# Mutations in a nanobody designed against a putative pterin-4-alpha-carbinolamine dehydratase

Target, a putative pterin-4-alpha-carbinolamine dehydratase: MSKPNTLAQDFDFAKVLPEWRVNLDTQELERVFVFKDFKRAFEFMTLCADFAEQLDHHPDWSNAWNKVSVRLSTHSMKALTELDITMACTMDQFALKVSA

Starting nanobody (numbered sequentially along the chain): QLQLVESGGGLVQAGGSMRLSCAASGTSDILFIGWHRQAPGKQRELVARIIRGYPFYDDSVKGRFTISRDNTKNTVYLQMNSLKVEDTAVYYCAAVSLDYRPGSFKGYDYWGQGTQVTVSS

Modelled complex:
């Protein structure tokens, strides 16, 4: 009972997360977000950081100028979990809001 | 802004079933939404949540409760089967919203008024 966040075996990543690459060998979700400038990229990261603390689930990410490269995984489970899906969906929404 | 209104609570015998509804209204996008409960003398605890169709359940209700969402009615349901006396609590609908206009994200603090579920032996 230590796996409250496991995904259904047939979880449809392409339907839920069409912009993310799923690497099942490494059990990671990957996406690079591209913004108009550094200010927008940093606003995006600031929102994501606040939410990551609320969820207690943090991305492995980097920023270079207007790009934010993200990898999500659940290290304690060595697998993708519901937390990775939740974080990815949230990051997608924050990117849209910041870019609008 | 979100408003959440729960309905469907009441008295039920152990082993019975009940469905709770949460009607959501307002202008804010919902990132995820779900149910919490607070039993007498206990802290409020997560029961279930759903994010973009993906459900998550607390271990104490897994296999007995089902969360679902009707996007056409902007309503979230909690189907509760095989109810136990231990399920007696006030059940709250709660949502995390994404209301971004430069400067902030606030979430999870949208709560309904609660609906009482009482399971009798």

All structures and binding outcomes described here were computational predictions, and none was measured experimentally.

Variant 1. Tyr57Lys+Gly107Tyr altered a CDR2 tyrosine with no steady target contact and a CDR3 glycine that grazed target Gln54. With both in place, the binder was predicted to fall far short of the parent sequence, here the starting nanobody. No reliable binding mode emerged, and the sparse original contacts did not explain the loss.

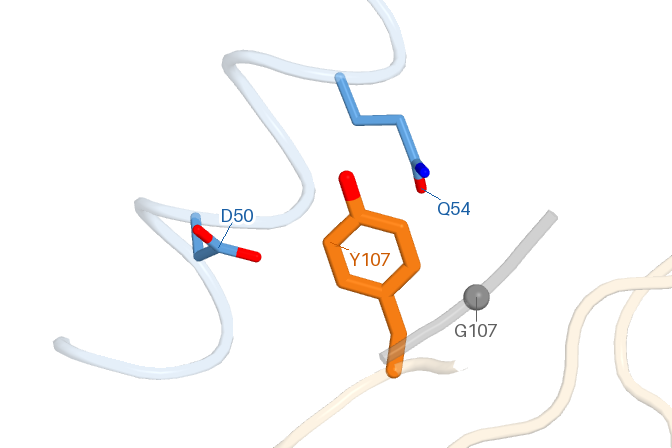
Gly107Tyr overlaid on the parent pose near target Asp50 and Gln54, with the old residue gray, the new one orange and target residues blue. Only one of the repeated predictions is pictured each time, with dashes for its possible hydrogen bonds; only those that persist from model to model count as bonds in the text.

Variant 2. Phe56Thr removed a CDR2 ring that lay against target Glu82. The modelled hold on the target became far looser. The binder could not be placed with confidence, suggesting that a small polar side chain could not replace the phenyl ring's packing.

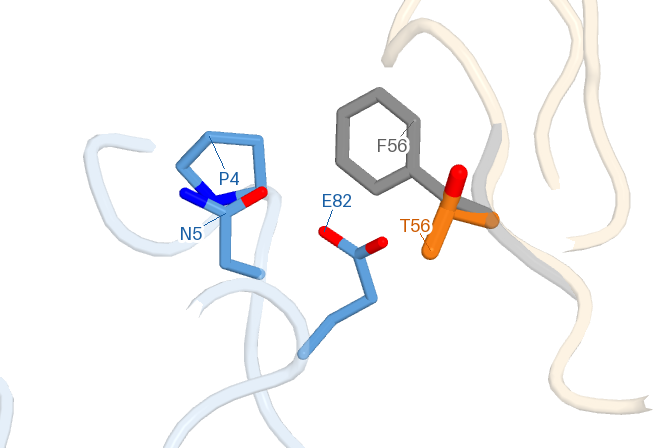
Phe56Thr overlaid on the parent pose, with target Pro4, Asn5 and Glu82.

Variant 3. Phe32Arg replaced a CDR1 residue packed against target Phe51 and Thr86. Upon this mutation, the complex was predicted to form far less readily. Its geometry was uncertain, probably because a charged group suited this largely nonpolar helical patch poorly.

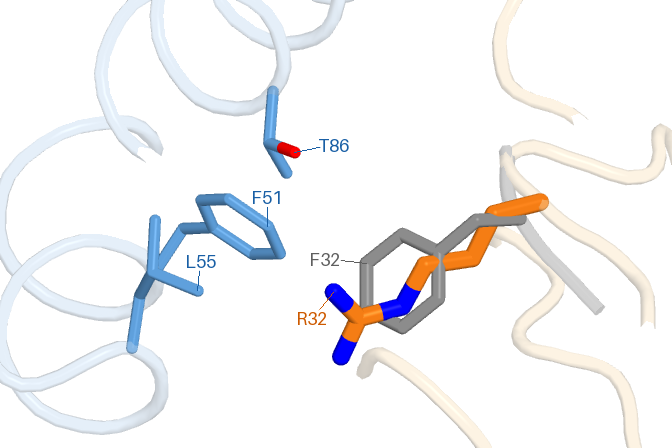
Phe32Arg, with target Phe51, Leu55 and Thr86.

Variant 4. Tyr54Phe+Phe56Val changed CDR2 residues that touched target Phe11 and Glu82, respectively. With this pair, the binder greatly underperformed the parent sequence in the prediction and had no dependable pose. Loss of the hydroxyl at 54, the ring at 56 or both could have been responsible.

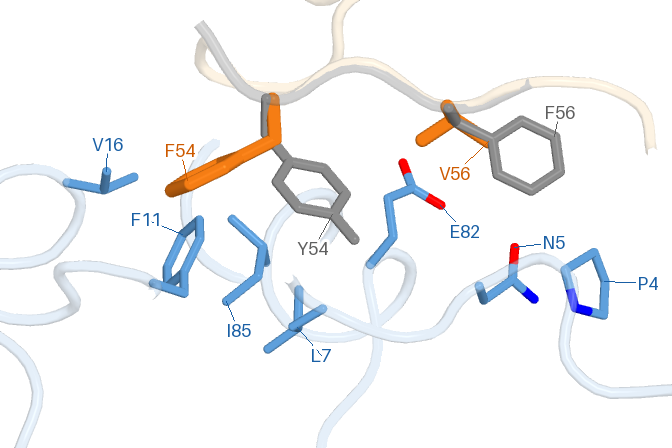
Tyr54Phe+Phe56Val overlaid on the parent pose, with target residues including Leu7, Phe11, Glu82 and Ile85.

Variant 5. Tyr54Gly deleted the side chain resting on target Phe11. The computed grip was much weaker, and no clear pose remained. Glycine presumably gave up aromatic packing and may also have made CDR2 more flexible.

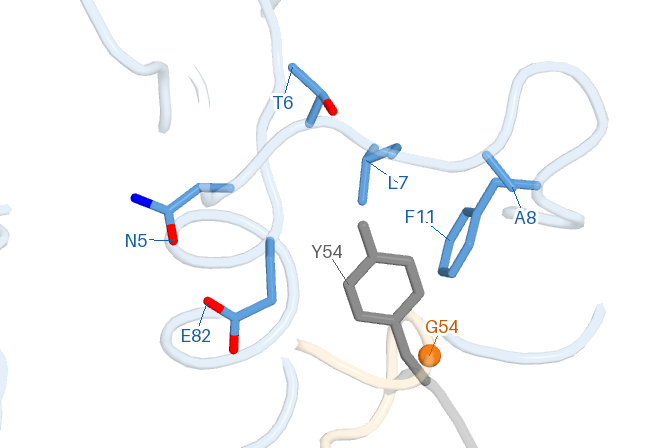
Tyr54Gly overlaid on the parent pose, with target residues including Leu7, Ala8 and Phe11.

Variant 6. Ile51Trp+Gly107Ser enlarged a CDR2 residue seated on target Thr86 and Cys89, along with the glycine beside target Gln54. Predicted complex formation was far less favorable, with no trustworthy orientation. Tryptophan may have been too bulky against the target helix, although an effect of the serine could not be excluded.

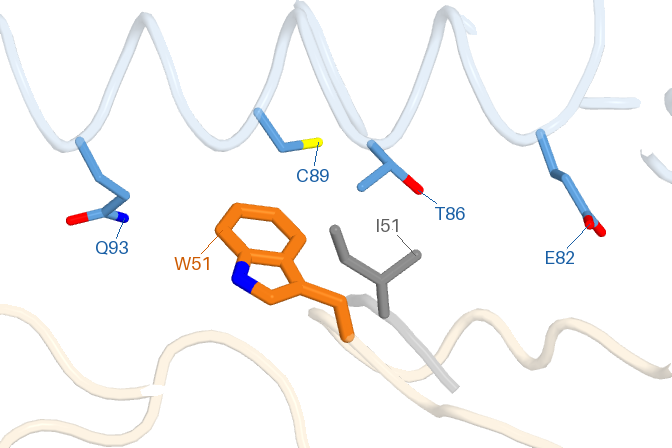
Ile51Trp, with target Glu82, Thr86, Cys89 and Gln93.

Variant 7. Asp29Asn+Tyr100Phe changed a CDR1 aspartate lacking stable target contact and a CDR3 tyrosine that brushed target Leu47 and Lys97. With these mutations, the binder was predicted to perform far worse than the parent sequence. Its placement was unresolved, and the contacts did not reveal why removing a charge and a hydroxyl cost so much.

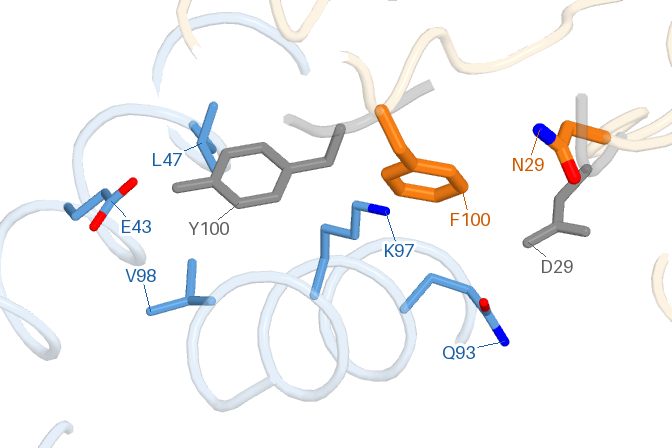
Asp29Asn+Tyr100Phe, with target residues including Leu47, Gln93 and Lys97.

Variant 8. Phe56Tyr added a hydroxyl to the ring lying against target Glu82. The expected hold was far looser, without a reliable pose. Since both threonine and tyrosine had fared poorly, the position appeared to need a nonpolar side chain that fitted closely, and aromaticity alone was insufficient. The starting nanobody remained the parent sequence.

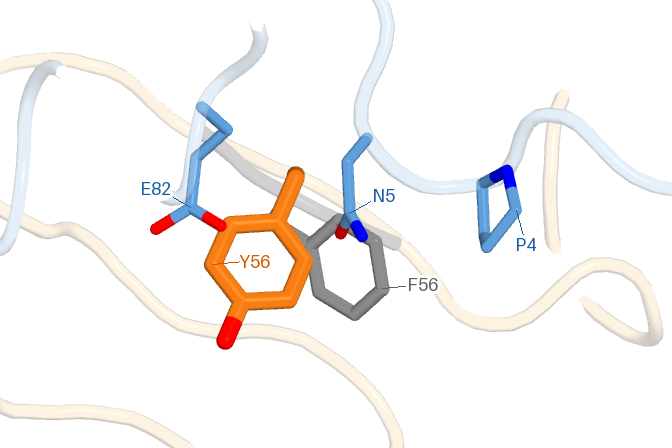
Phe56Tyr overlaid on the parent pose, with target Pro4, Asn5 and Glu82.

Variant 9. Leu31Ile+Tyr100Trp replaced a CDR1 leucine packed against target Thr90 and the tyrosine that skimmed target Leu47 and Lys97. Upon these mutations, the complex was predicted to form far more readily, and both were carried forward. Binder Ile31 contacted target Thr90, Gln93 and Phe94, while binder Trp100 covered target Leu47, Asp50, Phe51, Gln54 and Phe94. The broad indole probably bridged the two helices, with isoleucine meeting the same hydrophobic patch, but their contributions were not separated.

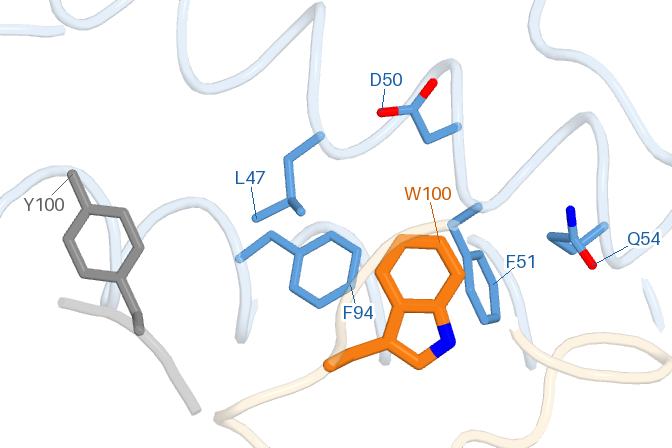
Tyr100Trp, with the previous binder overlaid on the new pose, beside target Leu47, Asp50, Phe51, Gln54 and Phe94.

Variant 10. Ile31Leu+Pro102Asn reverted the residue touching target Thr90, Gln93 and Phe94 and replaced a CDR3 proline resting on target Asp50. With both in place, the modelled binder fell far behind the parent sequence and lacked a defined pose. Leucine's different branching may have spoiled the fit, or losing proline may have loosened the loop carrying Trp100.

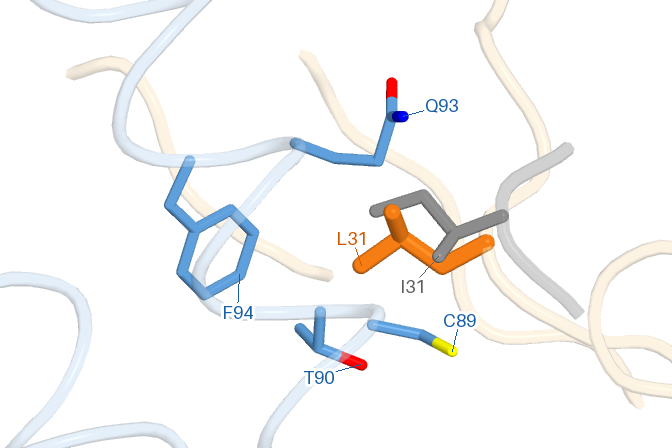
Ile31Leu overlaid on the parent pose, with target Cys89, Thr90, Gln93 and Phe94.

Variant 11. Ile31Thr changed only the residue packed against target Thr90, Gln93 and Phe94. The predicted hold weakened greatly, and no convincing arrangement was found. Threonine retains beta branching but is smaller and polar, so hydrophobic bulk seemed to matter here.

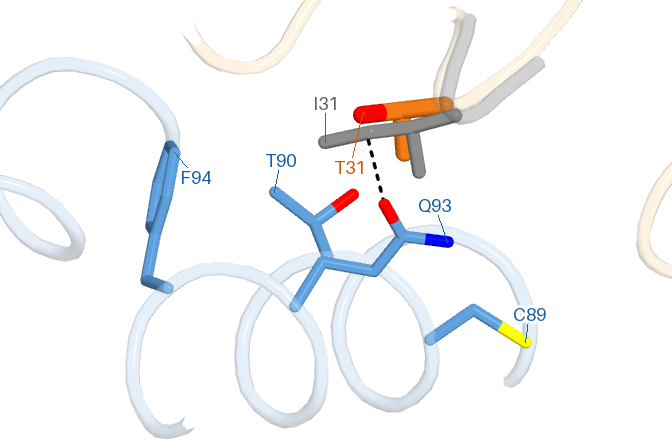
Ile31Thr, with target Cys89, Thr90, Gln93 and Phe94.

Variant 12. Leu98Val shortened a CDR3 residue that packed against target Gln93 and made a backbone hydrogen bond to target Lys97. Upon this mutation, the modelled complex formed more readily, and Val98 entered the parent sequence. Valine only grazed those two residues, so the contacts did not explain the gain. Its more restricted conformation may have steadied the loop.

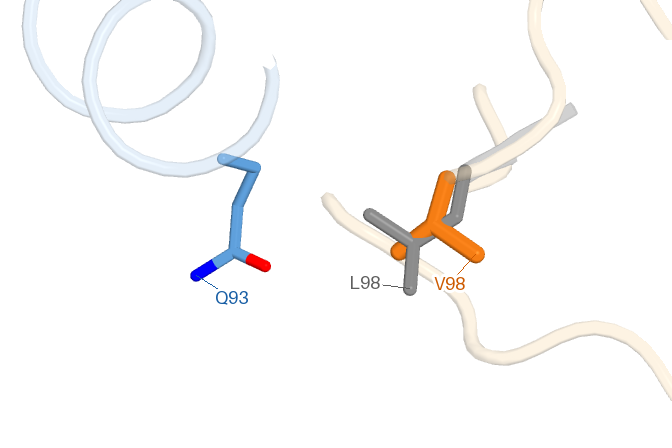
Leu98Val, with target Gln93.

Variant 13. Arg52Tyr+Tyr54His altered two CDR2 residues. In the parent sequence, Arg52 formed a salt bridge with target Asp92, a hydrogen bond to the backbone of target Val16 and a packing contact with target Cys89, while Tyr54 lay on target Phe11. With the pair in place, the binder was predicted to underperform by a wide margin. No pose was dependable, plausibly because tyrosine could not pair charges with the aspartate, though the smaller, more polar histidine may have contributed.

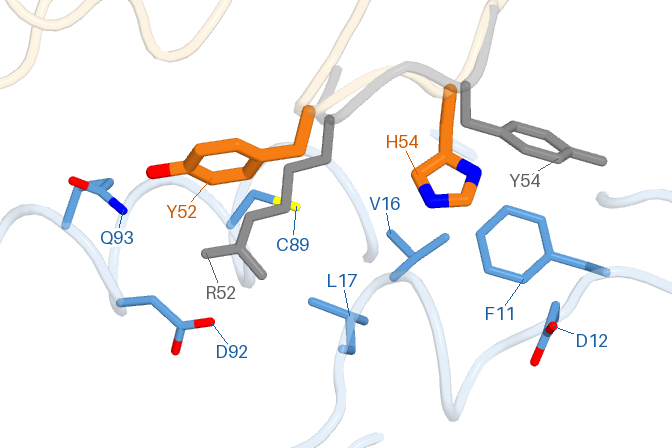
Arg52Tyr+Tyr54His overlaid on the parent pose, with target residues including Phe11, Val16, Cys89 and Asp92.

Variant 14. Arg52Ile+Tyr54Phe replaced the same arginine, which engaged target Val16, Cys89 and Asp92, and the tyrosine on target Phe11. The computed hold was far looser, and the binding mode was uncertain. Because phenylalanine preserved the ring at 54, loss of the arginine's polar bonds was a likely cause. However, Tyr54Phe had also appeared in the unfavorable variant 4 and could not be assumed harmless.

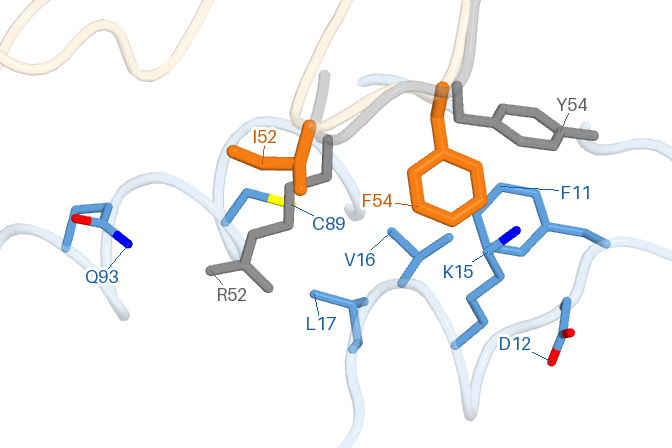
Arg52Ile+Tyr54Phe overlaid on the parent pose, with target residues including Phe11, Val16 and Cys89.

Variant 15. Phe56Ile+Trp100Phe shrank two aromatic residues. Binder Phe56 by now touched target Leu7, Glu82 and Ile85, and binder Trp100 spanned target Leu47, Asp50, Phe51, Gln54 and Phe94. Upon these mutations, the complex was expected to form much less readily. Ile56 retained only target Glu82, and Phe100 no longer reached target Leu47. Binder Tyr54 gained contact with target Val16, but binder Ile31 lost target Phe94, and backbone hydrogen bonds from binder Tyr57 and Gly107 to target Asn5 and Gln54, respectively, disappeared. The smaller side chains together appeared to underfill their sites and shift the interface.

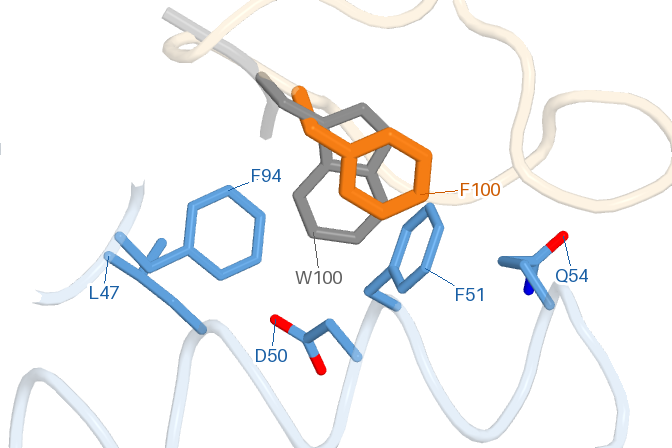
Trp100Phe, with target Leu47, Asp50, Phe51, Gln54 and Phe94.

Variant 16. Lys106Gly+Gly107Leu changed a CDR3 lysine that lightly touched target Gln54 and a glycine that made a backbone hydrogen bond to it. With both in place, the binder was predicted to outperform the parent sequence, and the pair was retained. Gly106 stayed in marginal contact, whereas Leu107 packed against target Phe51, Gln54 and Leu55. Leucine probably extended the hydrophobic contact beside binder Trp100, although the new glycine may also have helped the loop adjust.

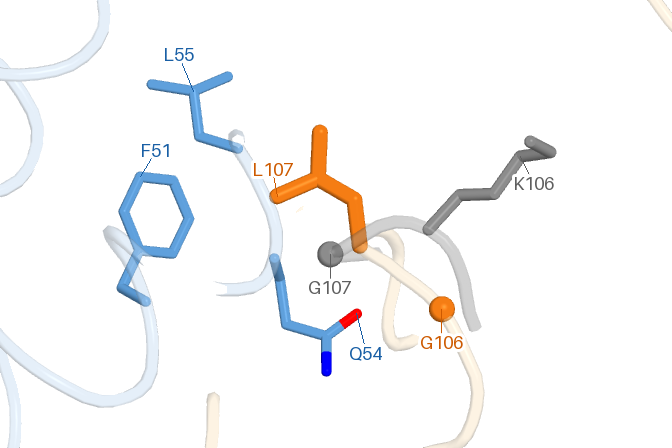
Lys106Gly+Gly107Leu, with target Phe51, Gln54 and Leu55.

Variant 17. Phe32His+Phe56Lys replaced one ring lying on target Phe51 and Thr86 and another on target Leu7, Glu82 and Ile85. The predicted hold became far looser, and the pair was not kept. His32 only brushed target Thr86, and Lys56 packed against target Glu82 without forming a salt bridge. Binder Asp99 gained a salt bridge to target Lys97, but binder Trp100 lost its backbone hydrogen bond to that lysine and its contact with target Leu47. Polar replacements apparently sacrificed more nonpolar packing than the new charge pair could offset.

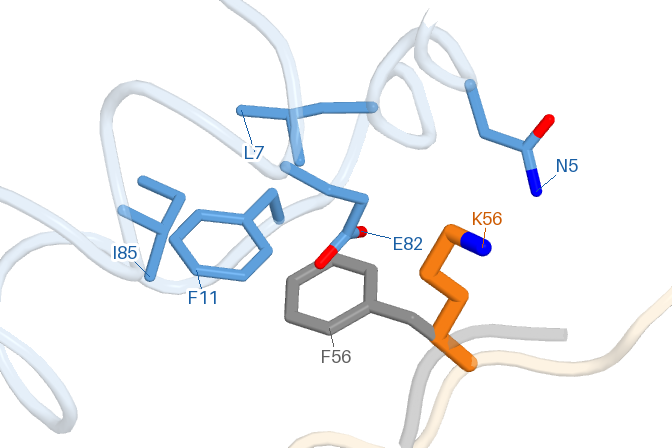
Phe56Lys, with target Asn5, Leu7, Phe11, Glu82 and Ile85.

The best design overall was variant 16, which carried Leu31Ile+Leu98Val+Tyr100Trp+Lys106Gly+Gly107Leu. It was predicted to bind far better than the starting nanobody, and its interface was modelled with confidence.

Final sequence: QLQLVESGGGLVQAGGSMRLSCAASGTSDIIFIGWHRQAPGKQRELVARIIRGYPFYDDSVKGRFTISRDNTKNTVYLQMNSLKVEDTAVYYCAAVSVDWRPGSFGLYDYWGQGTQVTVSS

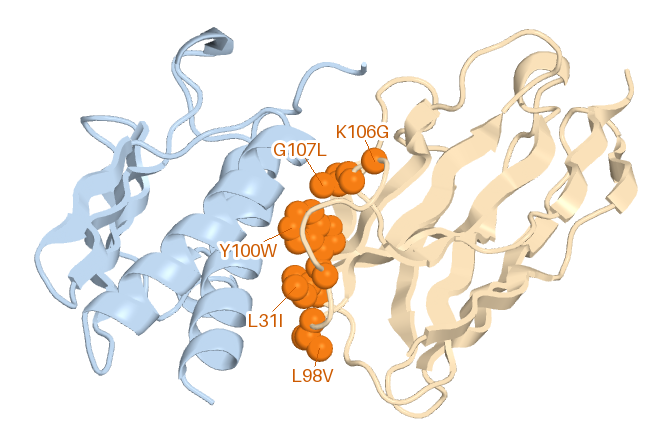
The final complex, with the target pale blue, the binder pale orange and side chains differing from the start shown as orange spheres.

The predictions favored broad hydrophobic coverage of the target helices around Phe51 and Phe94. The binder supplied this through a large aromatic Trp100, a phenyl ring at Phe32 and aliphatic side chains at Ile31 and Leu107, supported by Val96 and Pro102. Valine was preferred to leucine at binder position 98, which, like position 100, made a backbone hydrogen bond to target Lys97.

In CDR2, the predictions favored the original residues: a compact Ile51 on target Thr86 and Cys89, an aromatic Tyr54 on target Phe11, and an unsubstituted Phe56 ring on target Leu7, Glu82 and Ile85. Binder Arg49 and Arg52 supplied positive charges for target Glu82 and Asp92, respectively, while the Tyr57 backbone and framework Lys62 hydrogen bonded to target Asn5. The clearest changes to avoid, each tested alone, were polar or charged replacements at binder positions 31, 32 and 56 and removal of the side chain at 54. Added bulk at 51 and loss of Arg52, Trp100 or Pro102 were also disfavored, but that evidence came only from paired mutations.